User: The target is a four helix bundle protein from the Parcubacteria group: MAYSYKTSQFTPKRPVHSFRDLEVYQRTLEASVVIVKDLKGKLTKLRYPFLEHMINAAMSIPLWLGEAHSIRFGNHATGILLLERAMAGCNKLVIYLEQIRGIYGSKLDFDLIESLIKKYAETRGKIFRLEKAWQKFEPPKR

The starting design is a 75-residue minibinder: DDDDVDPRDVLEALEQVKEQTDDDELSPEEKELIDQGFAALRDPNSDAERIRRIFARLLRINPKAARIYAKLRAR

Co-folded model of the target and the binder:
């Protein structure tokens, strides 16, 4: 059932910590920067049909993670949904990267593509574990 | 005073350990302590000492938890 208990010892002495401390945020931000700086130009020249979708997904994932963190205590359900959206985004990035690997082959930096695929797949797992942890401590609803 | 533990820091540390560590990398004792930590944070009858004891034991056996907690305390 849902976690409805209110903890009596939950009296914070410090400001809420930043979403910047989340490894999943750091990893997906870094990956999005790499994609824009090192891959977008080549894919523009190659006219990859889903380039815009790929860029939007890559840039949105860290935004969704930051938003999820910001609202998790005020709106737990929406925070969880945003983590799930971020995980789906990671899966989409793996698919886009596999597509360009298959379509363009040696026209792209193979090691870069493989490292990005690995990073998104690993980060999806980390988001999943973070979601499970958040579900262990659900604040009471109104 | 000296051992004052902010429940927010404990919660965030437990969550980041779970984020950063696959379940198969955790020993049965580490898993149990993490579960006990979450349970203590949810339990309205828990006091600060119970949370402190559980978490202190985790910090002794899990170096990643210790590093995460130190970072949270430094802020």
């Amino acid at each position: 059932m849902a976690y409805s208990y209110k903890t009596s010892q939950f009296t914070p002495k410090r400001p809420v910590h930043s979403f910047r401390d989340l490894e999943v945020y750091q990893r997906t931000l870094e990956a999005s920067v790499v994609i824009v700086k090192d891959l977008k130009g080549k894919l523009t020249k190659l006219r990859y049909p889903f380039l815009e979708h790929m860029i939007n997904a890559a840039m949105s994932i860290p935004l969704w993670l930051g938003e999820a963190h910001s609202i998790r205590f005020g709106n737990h359900a929406t925070g969880i949904l945003l983590l799930e959206r971020a995980m789906a985004g990671c899966n989409k990035l793996v698919i886009y990267l596999e597509q360009i690997r298959g379509i363009y082959g040696s026209k792209l930096d193979f090691d870069l593509i493989e490292s990005l695929i690995k990073k998104y797949a690993e980060t999806r797992g980390k988001i999943f574990r973070l979601e499970k942890a958040w579900q262990k401590f659900e604040p009471p609803k109104r | 005073d000296d051992d004052d533990v902010d429940p927010r820091d404990v919660l965030e540390a437990l969550e980041q350990v779970k984020e950063q560590t696959d379940d198969d990398e955790l020993s049965p004792e580490e898993k149990e302590l993490i579960d006990q930590g979450f349970a203590a944070l949810r339990d309205p009858n828990s006091d600060a000492e119970r949370i402190r004891r559980i978490f202190a034991r985790l910090l002794r056996i899990n170096p990643k938890a210790a590093r995460i907690y130190a970072k949270l305390r430094a802020r």

Where does it sit?

Model: Its first helix lies across target Phe10, Phe73 and the helical stretch from Lys126 to Phe137. Its second helix also meets target Lys136 and Phe137, while its C-terminal end reaches target His17 and Asp21. All structures and binding effects here are computed by a model, not measured. Each mutant edits the binder and is compared with the running best.

User: What happens with Glu12 to Lys, Gln20 to Glu and Arg42 to Ser?

Model: Glu12 rests on target His17 and Gln20 on target Glu23, while Arg42 meets target Phe137 and hydrogen-bonds to the Lys136 backbone. The mutant ranks far lower, with no reliable placement. Altered charges or the shortened side chain at 42 could be responsible.

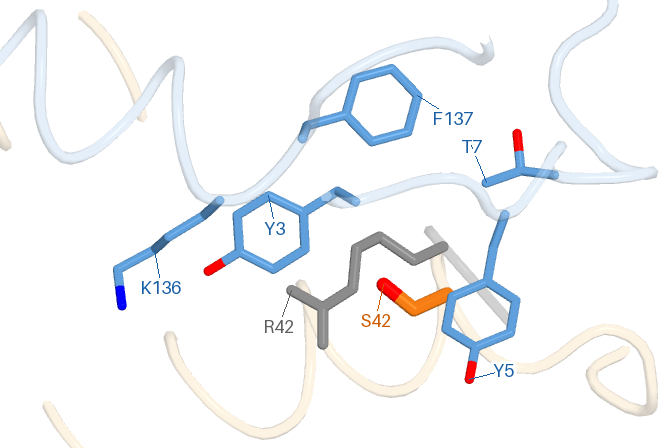
Arg42 to Ser, overlaid on the earlier pose near target Lys136 and Phe137, with the old side chain gray, the new orange and target residues blue. Dashes in these pictures mark polar contacts in a single prediction; only those that persist from model to model count as bonds in the text.

User: And Thr21 to Ala with Arg42 to Leu?

Model: Thr21's backbone hydrogen-bonds to target Arg129, and Arg42 holds target Lys136 and Phe137. The pair is predicted to impair binding greatly, and the pose is uncertain. Alanine could keep a backbone bond, so suspicion leans toward losing Arg42.

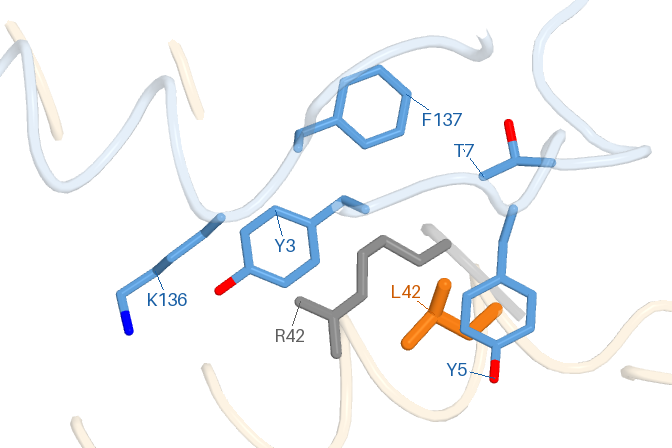
Arg42 to Leu, overlaid on the earlier pose beside target Lys136 and Phe137.

User: How about Glu19 to Met, Asn45 to Gly and Arg60 to Lys?

Model: Glu19 lies against target Glu23, Val24, Lys126 and Leu130, hydrogen-bonding to the backbone of the first two. Asn45 and Arg60 lack steady contacts. This mutant ranks far higher and becomes the running best. Met19 keeps the packing without those bonds, Gly45 grazes target Thr7, and binder Asp9 loses its salt bridge to target Arg14. Methionine probably suits this partly greasy patch beside an acid, though its effect is not isolated.

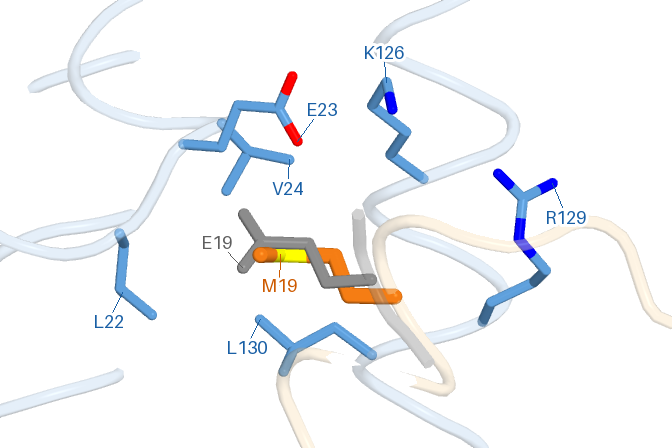
Glu19 to Met among target Glu23, Val24, Lys126 and Leu130.

User: What about Lys18 to Met and Asp22 to Glu?

Model: Lys18 touches target Ala133 and Lys136, and its backbone bonds to target Arg129, which also pairs with binder Asp22. The edits are predicted to improve binding and are carried forward. Met18 keeps those contacts and adds target Lys132, while Glu22 loses the salt bridge. Removing a positive charge among target lysines may outweigh that loss.

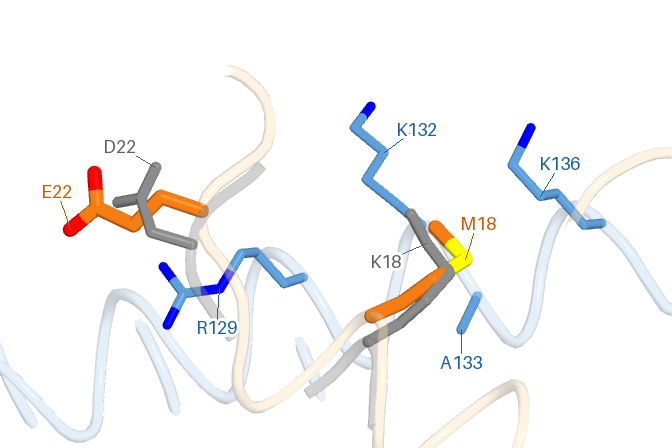
Lys18 to Met and Asp22 to Glu beside target Arg129, Lys132, Ala133 and Lys136.

User: And Glu12 to His, Pro44 to Asn and Asp47 to Gln?

Model: Glu12 now only brushes target His17, Pro44 skims target Thr7 and Ser8, and Asp47 has no steady partner. The combination ranks far lower. His12 settles against target His17, and Asn44 grazes target Ser8 to Phe10. These contacts do not explain the drop.

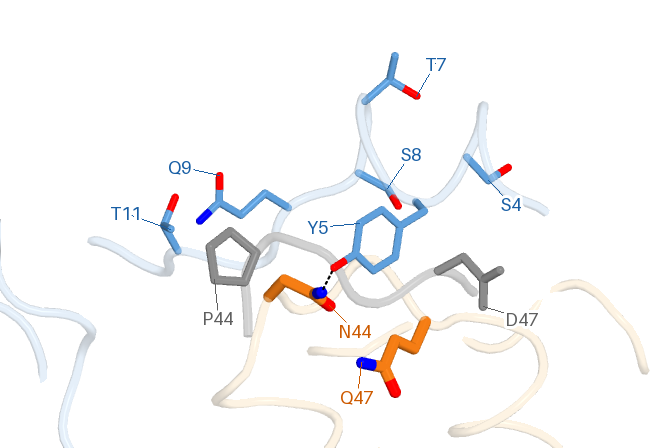
Pro44 to Asn and Asp47 to Gln near target Thr7, Ser8 and Gln9.

User: What do Pro7 to Asp, Phe38 to Ser and Leu41 to Met do?

Model: Pro7 sits on target Phe10, Phe38 covers target Ala133, Lys136 and Phe137, and Leu41 also meets that Phe137. Predicted binding is greatly impaired. The binder shifts, Asp7 loses contact, and Met18 leaves target Arg129, Lys132 and Lys136. Met41 still reaches target Phe137, and Ser38 bonds to the target Lys136 backbone, which probably cannot replace the lost nonpolar bulk.

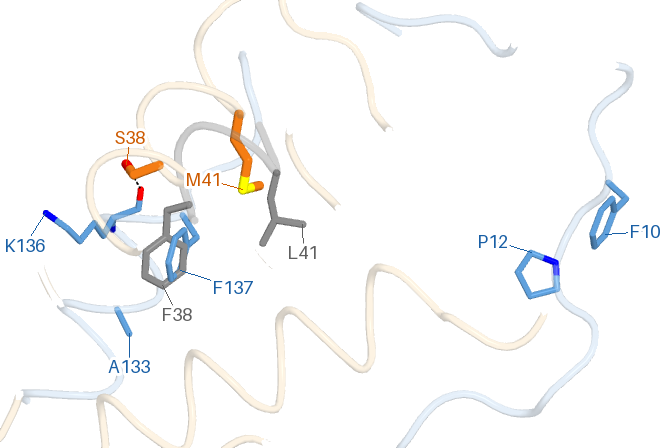
Phe38 to Ser and Leu41 to Met near target Phe10, Ala133, Lys136 and Phe137.

User: How does Arg8 to Ile with Met18 to Asp fare?

Model: Arg8 leans on target Val16, and Met18 on target Lys132, Ala133 and Lys136. The mutant ranks far lower and cannot be placed confidently. Despite the nearby lysines, aspartate may be too short and polar, and it favors helices less. The Arg8 edit could also contribute.

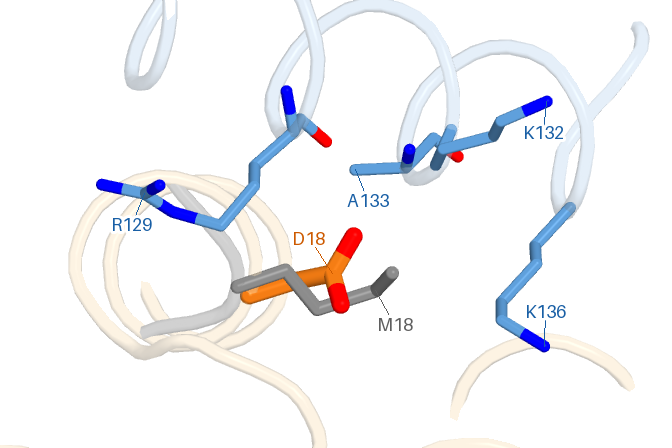
Met18 to Asp, overlaid on the earlier pose near target Lys132, Ala133 and Lys136.

User: And Asp9 to Glu with Arg52 to Gly?

Model: Asp9 grazes target His17, while Arg52 makes no lasting contact. This pair ranks higher, giving a new running best. Glu9 only brushes target Val16, but binder Glu12 and the Leu72 backbone gain hydrogen bonds to target His17. The benefit may be indirect, and neither edit can be credited alone.

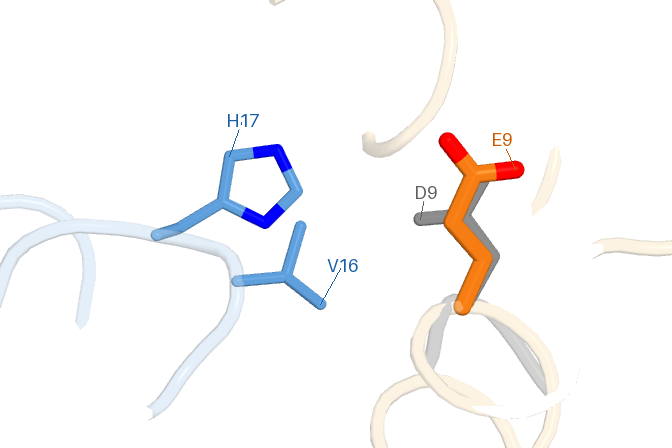
Asp9 to Glu beside target Val16 and His17.

User: What comes of Leu41 to Ile and Pro44 to Leu?

Model: Leu41 spans target Phe10 and Phe137, and Pro44 rests on target Gln9. Together the edits are predicted to impair binding. Ile41 keeps both rings, but Leu44 merely skims target Ser8, binder Phe38 loses target Phe137, and binder Leu72 loses its bond to target His17. Different branching or a looser loop may disturb the fit.

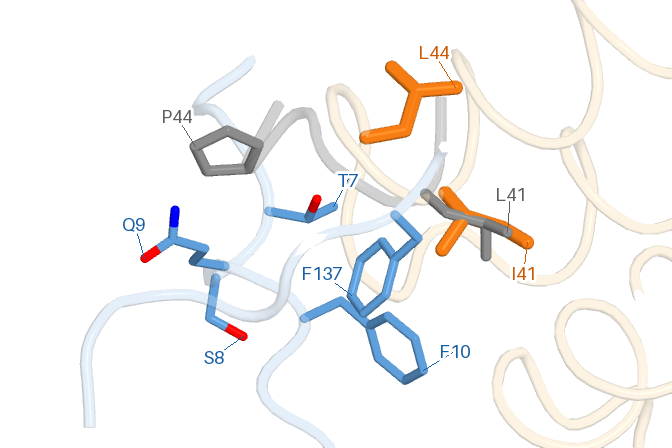
Leu41 to Ile and Pro44 to Leu near target Ser8, Gln9, Phe10 and Phe137.

User: And Leu41 to Val, Arg42 to Glu and Arg75 to His?

Model: Leu41 touches those same rings, Arg42 meets target Gln9 and Phe137, and Arg75 lies on target His17 and salt-bridges target Asp21. The mutant ranks lower. Val41 and binder Phe38 both lose target Phe137, although Glu42 retains it. His75 keeps only target His17. Thinner packing and the missing salt bridge are both plausible causes.

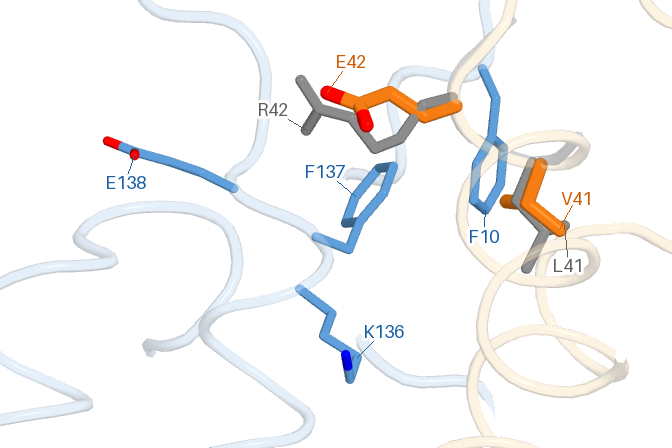
Arg42 to Glu and Leu41 to Val near target Phe10, Phe137 and Glu138.

User: What about Gln20 to His with Phe38 to Arg?

Model: Gln20 lightly touches target Glu23 and Lys126, and Phe38 covers target Ala133, Lys136 and Phe137. A large impairment is predicted, with no dependable pose. Arginine would put positive charge beside target Lys136 in place of an aromatic ring, a likely mismatch.

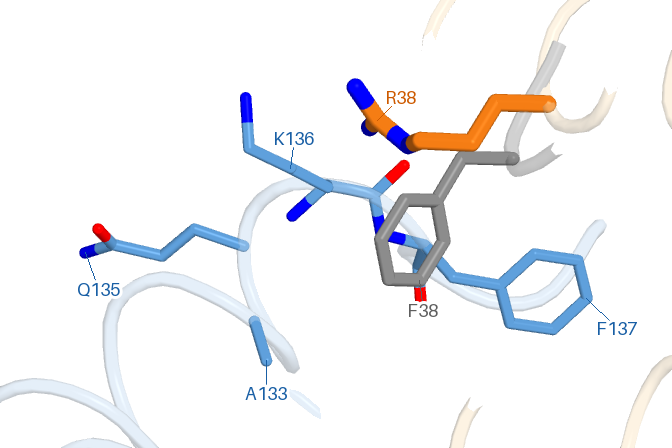
Phe38 to Arg, overlaid on the earlier pose by target Ala133, Lys136 and Phe137.

User: How do Asp3 to Ala, Val5 to Ile and Asp47 to Ser fare?

Model: Only Asp47 reaches the target, grazing its Lys6. The ranking is essentially unchanged, so the running best stays. None of the new residues makes steady contact, suggesting these loop positions contribute little.

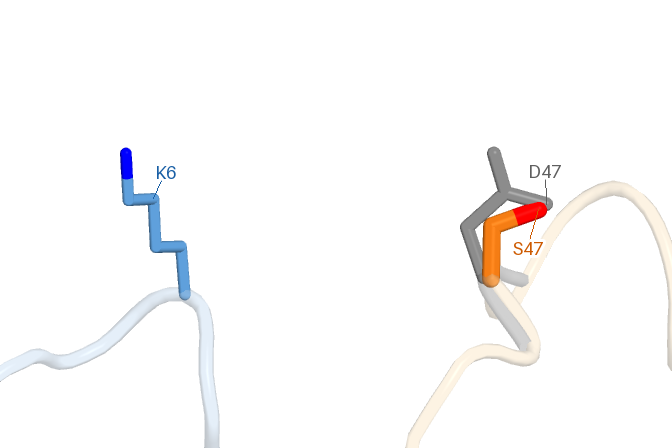
Asp47 to Ser near target Lys6.

User: And Gln20 to Val with Asp47 to His?

Model: Gln20 skims target Glu23 and Lys126, and Asp47 skims target Lys6. This one ranks lower. Val20 stays marginal, also brushing target Arg129, and His47 has no stable partner. The contacts explain little, though valine's weak helix preference might matter.

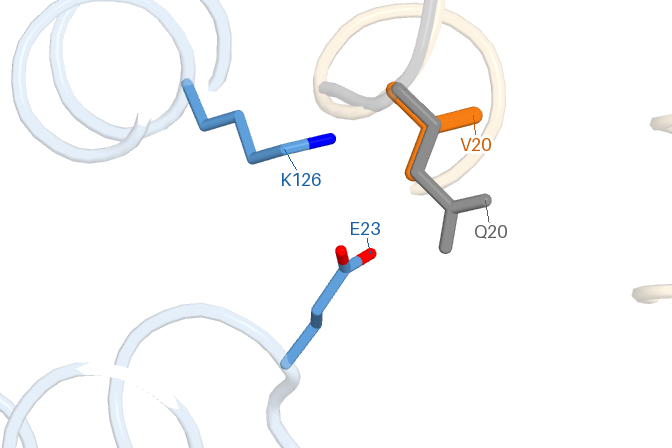
Gln20 to Val beside target Glu23 and Lys126.

User: What happens with Gln20 to Leu and Phe38 to His?

Model: Gln20 borders target Glu23 and Lys126, while Phe38 lies over target Ala133, Lys136 and Phe137. The pair ranks far lower. Leu20 packs more closely, but His38 loses target Ala133, the pose moves, and binder Arg8 and Leu11 leave target Phe10. A smaller, more polar ring probably fills Phe38's place poorly.

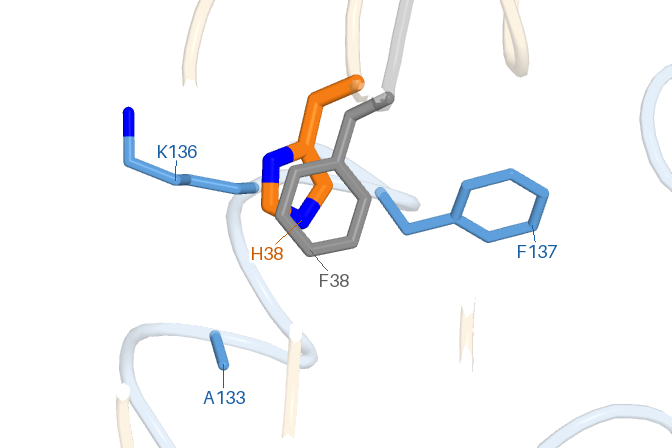
Phe38 to His against target Ala133, Lys136 and Phe137.

User: And Pro7 to Lys, Met18 to Trp and Arg42 to Glu?

Model: Pro7 contacts target Phe10, Met18 nestles among target Lys132, Ala133 and Lys136, and Arg42 meets target Gln9 and Phe137. These edits are predicted to impair binding severely, leaving no trustworthy pose. Tryptophan may be too bulky, but all three edits disturb interface positions.

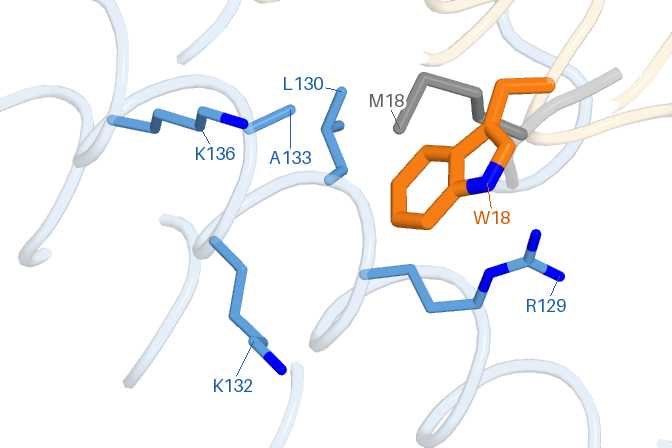
Met18 to Trp, overlaid on the earlier pose near target Lys132, Ala133 and Lys136.

User: How about Leu11 to Phe, Gln20 to Asn and Leu72 to Ser?

Model: Leu11 sits among target Phe10, Phe73 and Phe137, Gln20 brushes target Glu23 and Lys126, and Leu72 holds target His17. The mutant ranks far lower. In a shifted pose, Asn20 hydrogen-bonds to both its target neighbors, but Phe11 loses target Phe10 and Ser72 scarcely reaches target His17. The new polar bonds apparently cannot offset the lost packing.

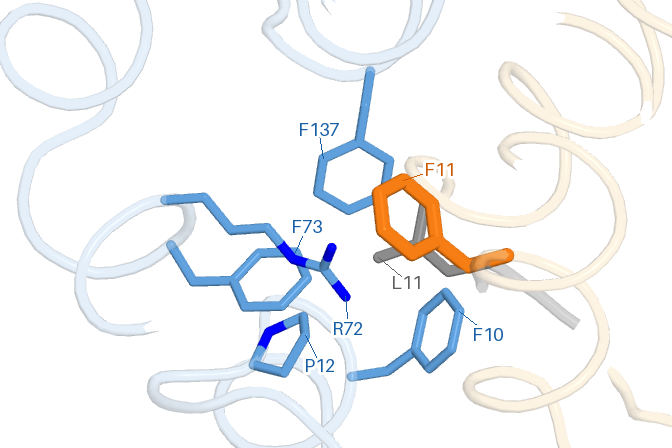
Leu11 to Phe among target Phe10, Phe73 and Phe137.

User: Which design is best overall?

Model: It carries Asp9 to Glu, Lys18 to Met, Glu19 to Met, Asp22 to Glu, Asn45 to Gly, Arg52 to Gly and Arg60 to Lys. It ranks far higher than the start, with a confidently predicted interface.

Its sequence is: DDDDVDPREVLEALEQVMMQTEDDELSPEEKELIDQGFAALRDPGSDAERIGRIFARLLKINPKAARIYAKLRAR

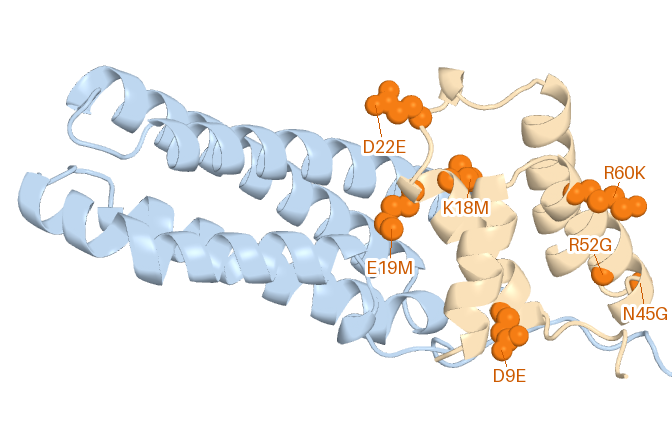
The whole final complex, target pale blue and binder pale orange, with side chains that differ from the start as orange spheres.

User: What does this target want from a binder?

Model: The predictions favor flexible, nonpolar methionines at binder positions 18 and 19, against target Ala133, Val24, Leu130 and nearby lysines. They also favor keeping binder Pro7, Leu11, Phe38 and Leu41 on the target's phenylalanines, with Arg42 alongside. Polar contacts surround this core: binder Glu15, Asp35 and Arg75 pair with target Arg72, Lys136 and Asp21 respectively, binder Glu12 and Leu72 hold target His17, and the binder backbone bonds to target Arg129.

The predictions disfavor polar replacements for Phe38, aspartate or tryptophan at 18, reshaping Leu11 or Leu41, and replacing Gln20 or Arg42. Because every mutant combines edits, each of these preferences remains an inference.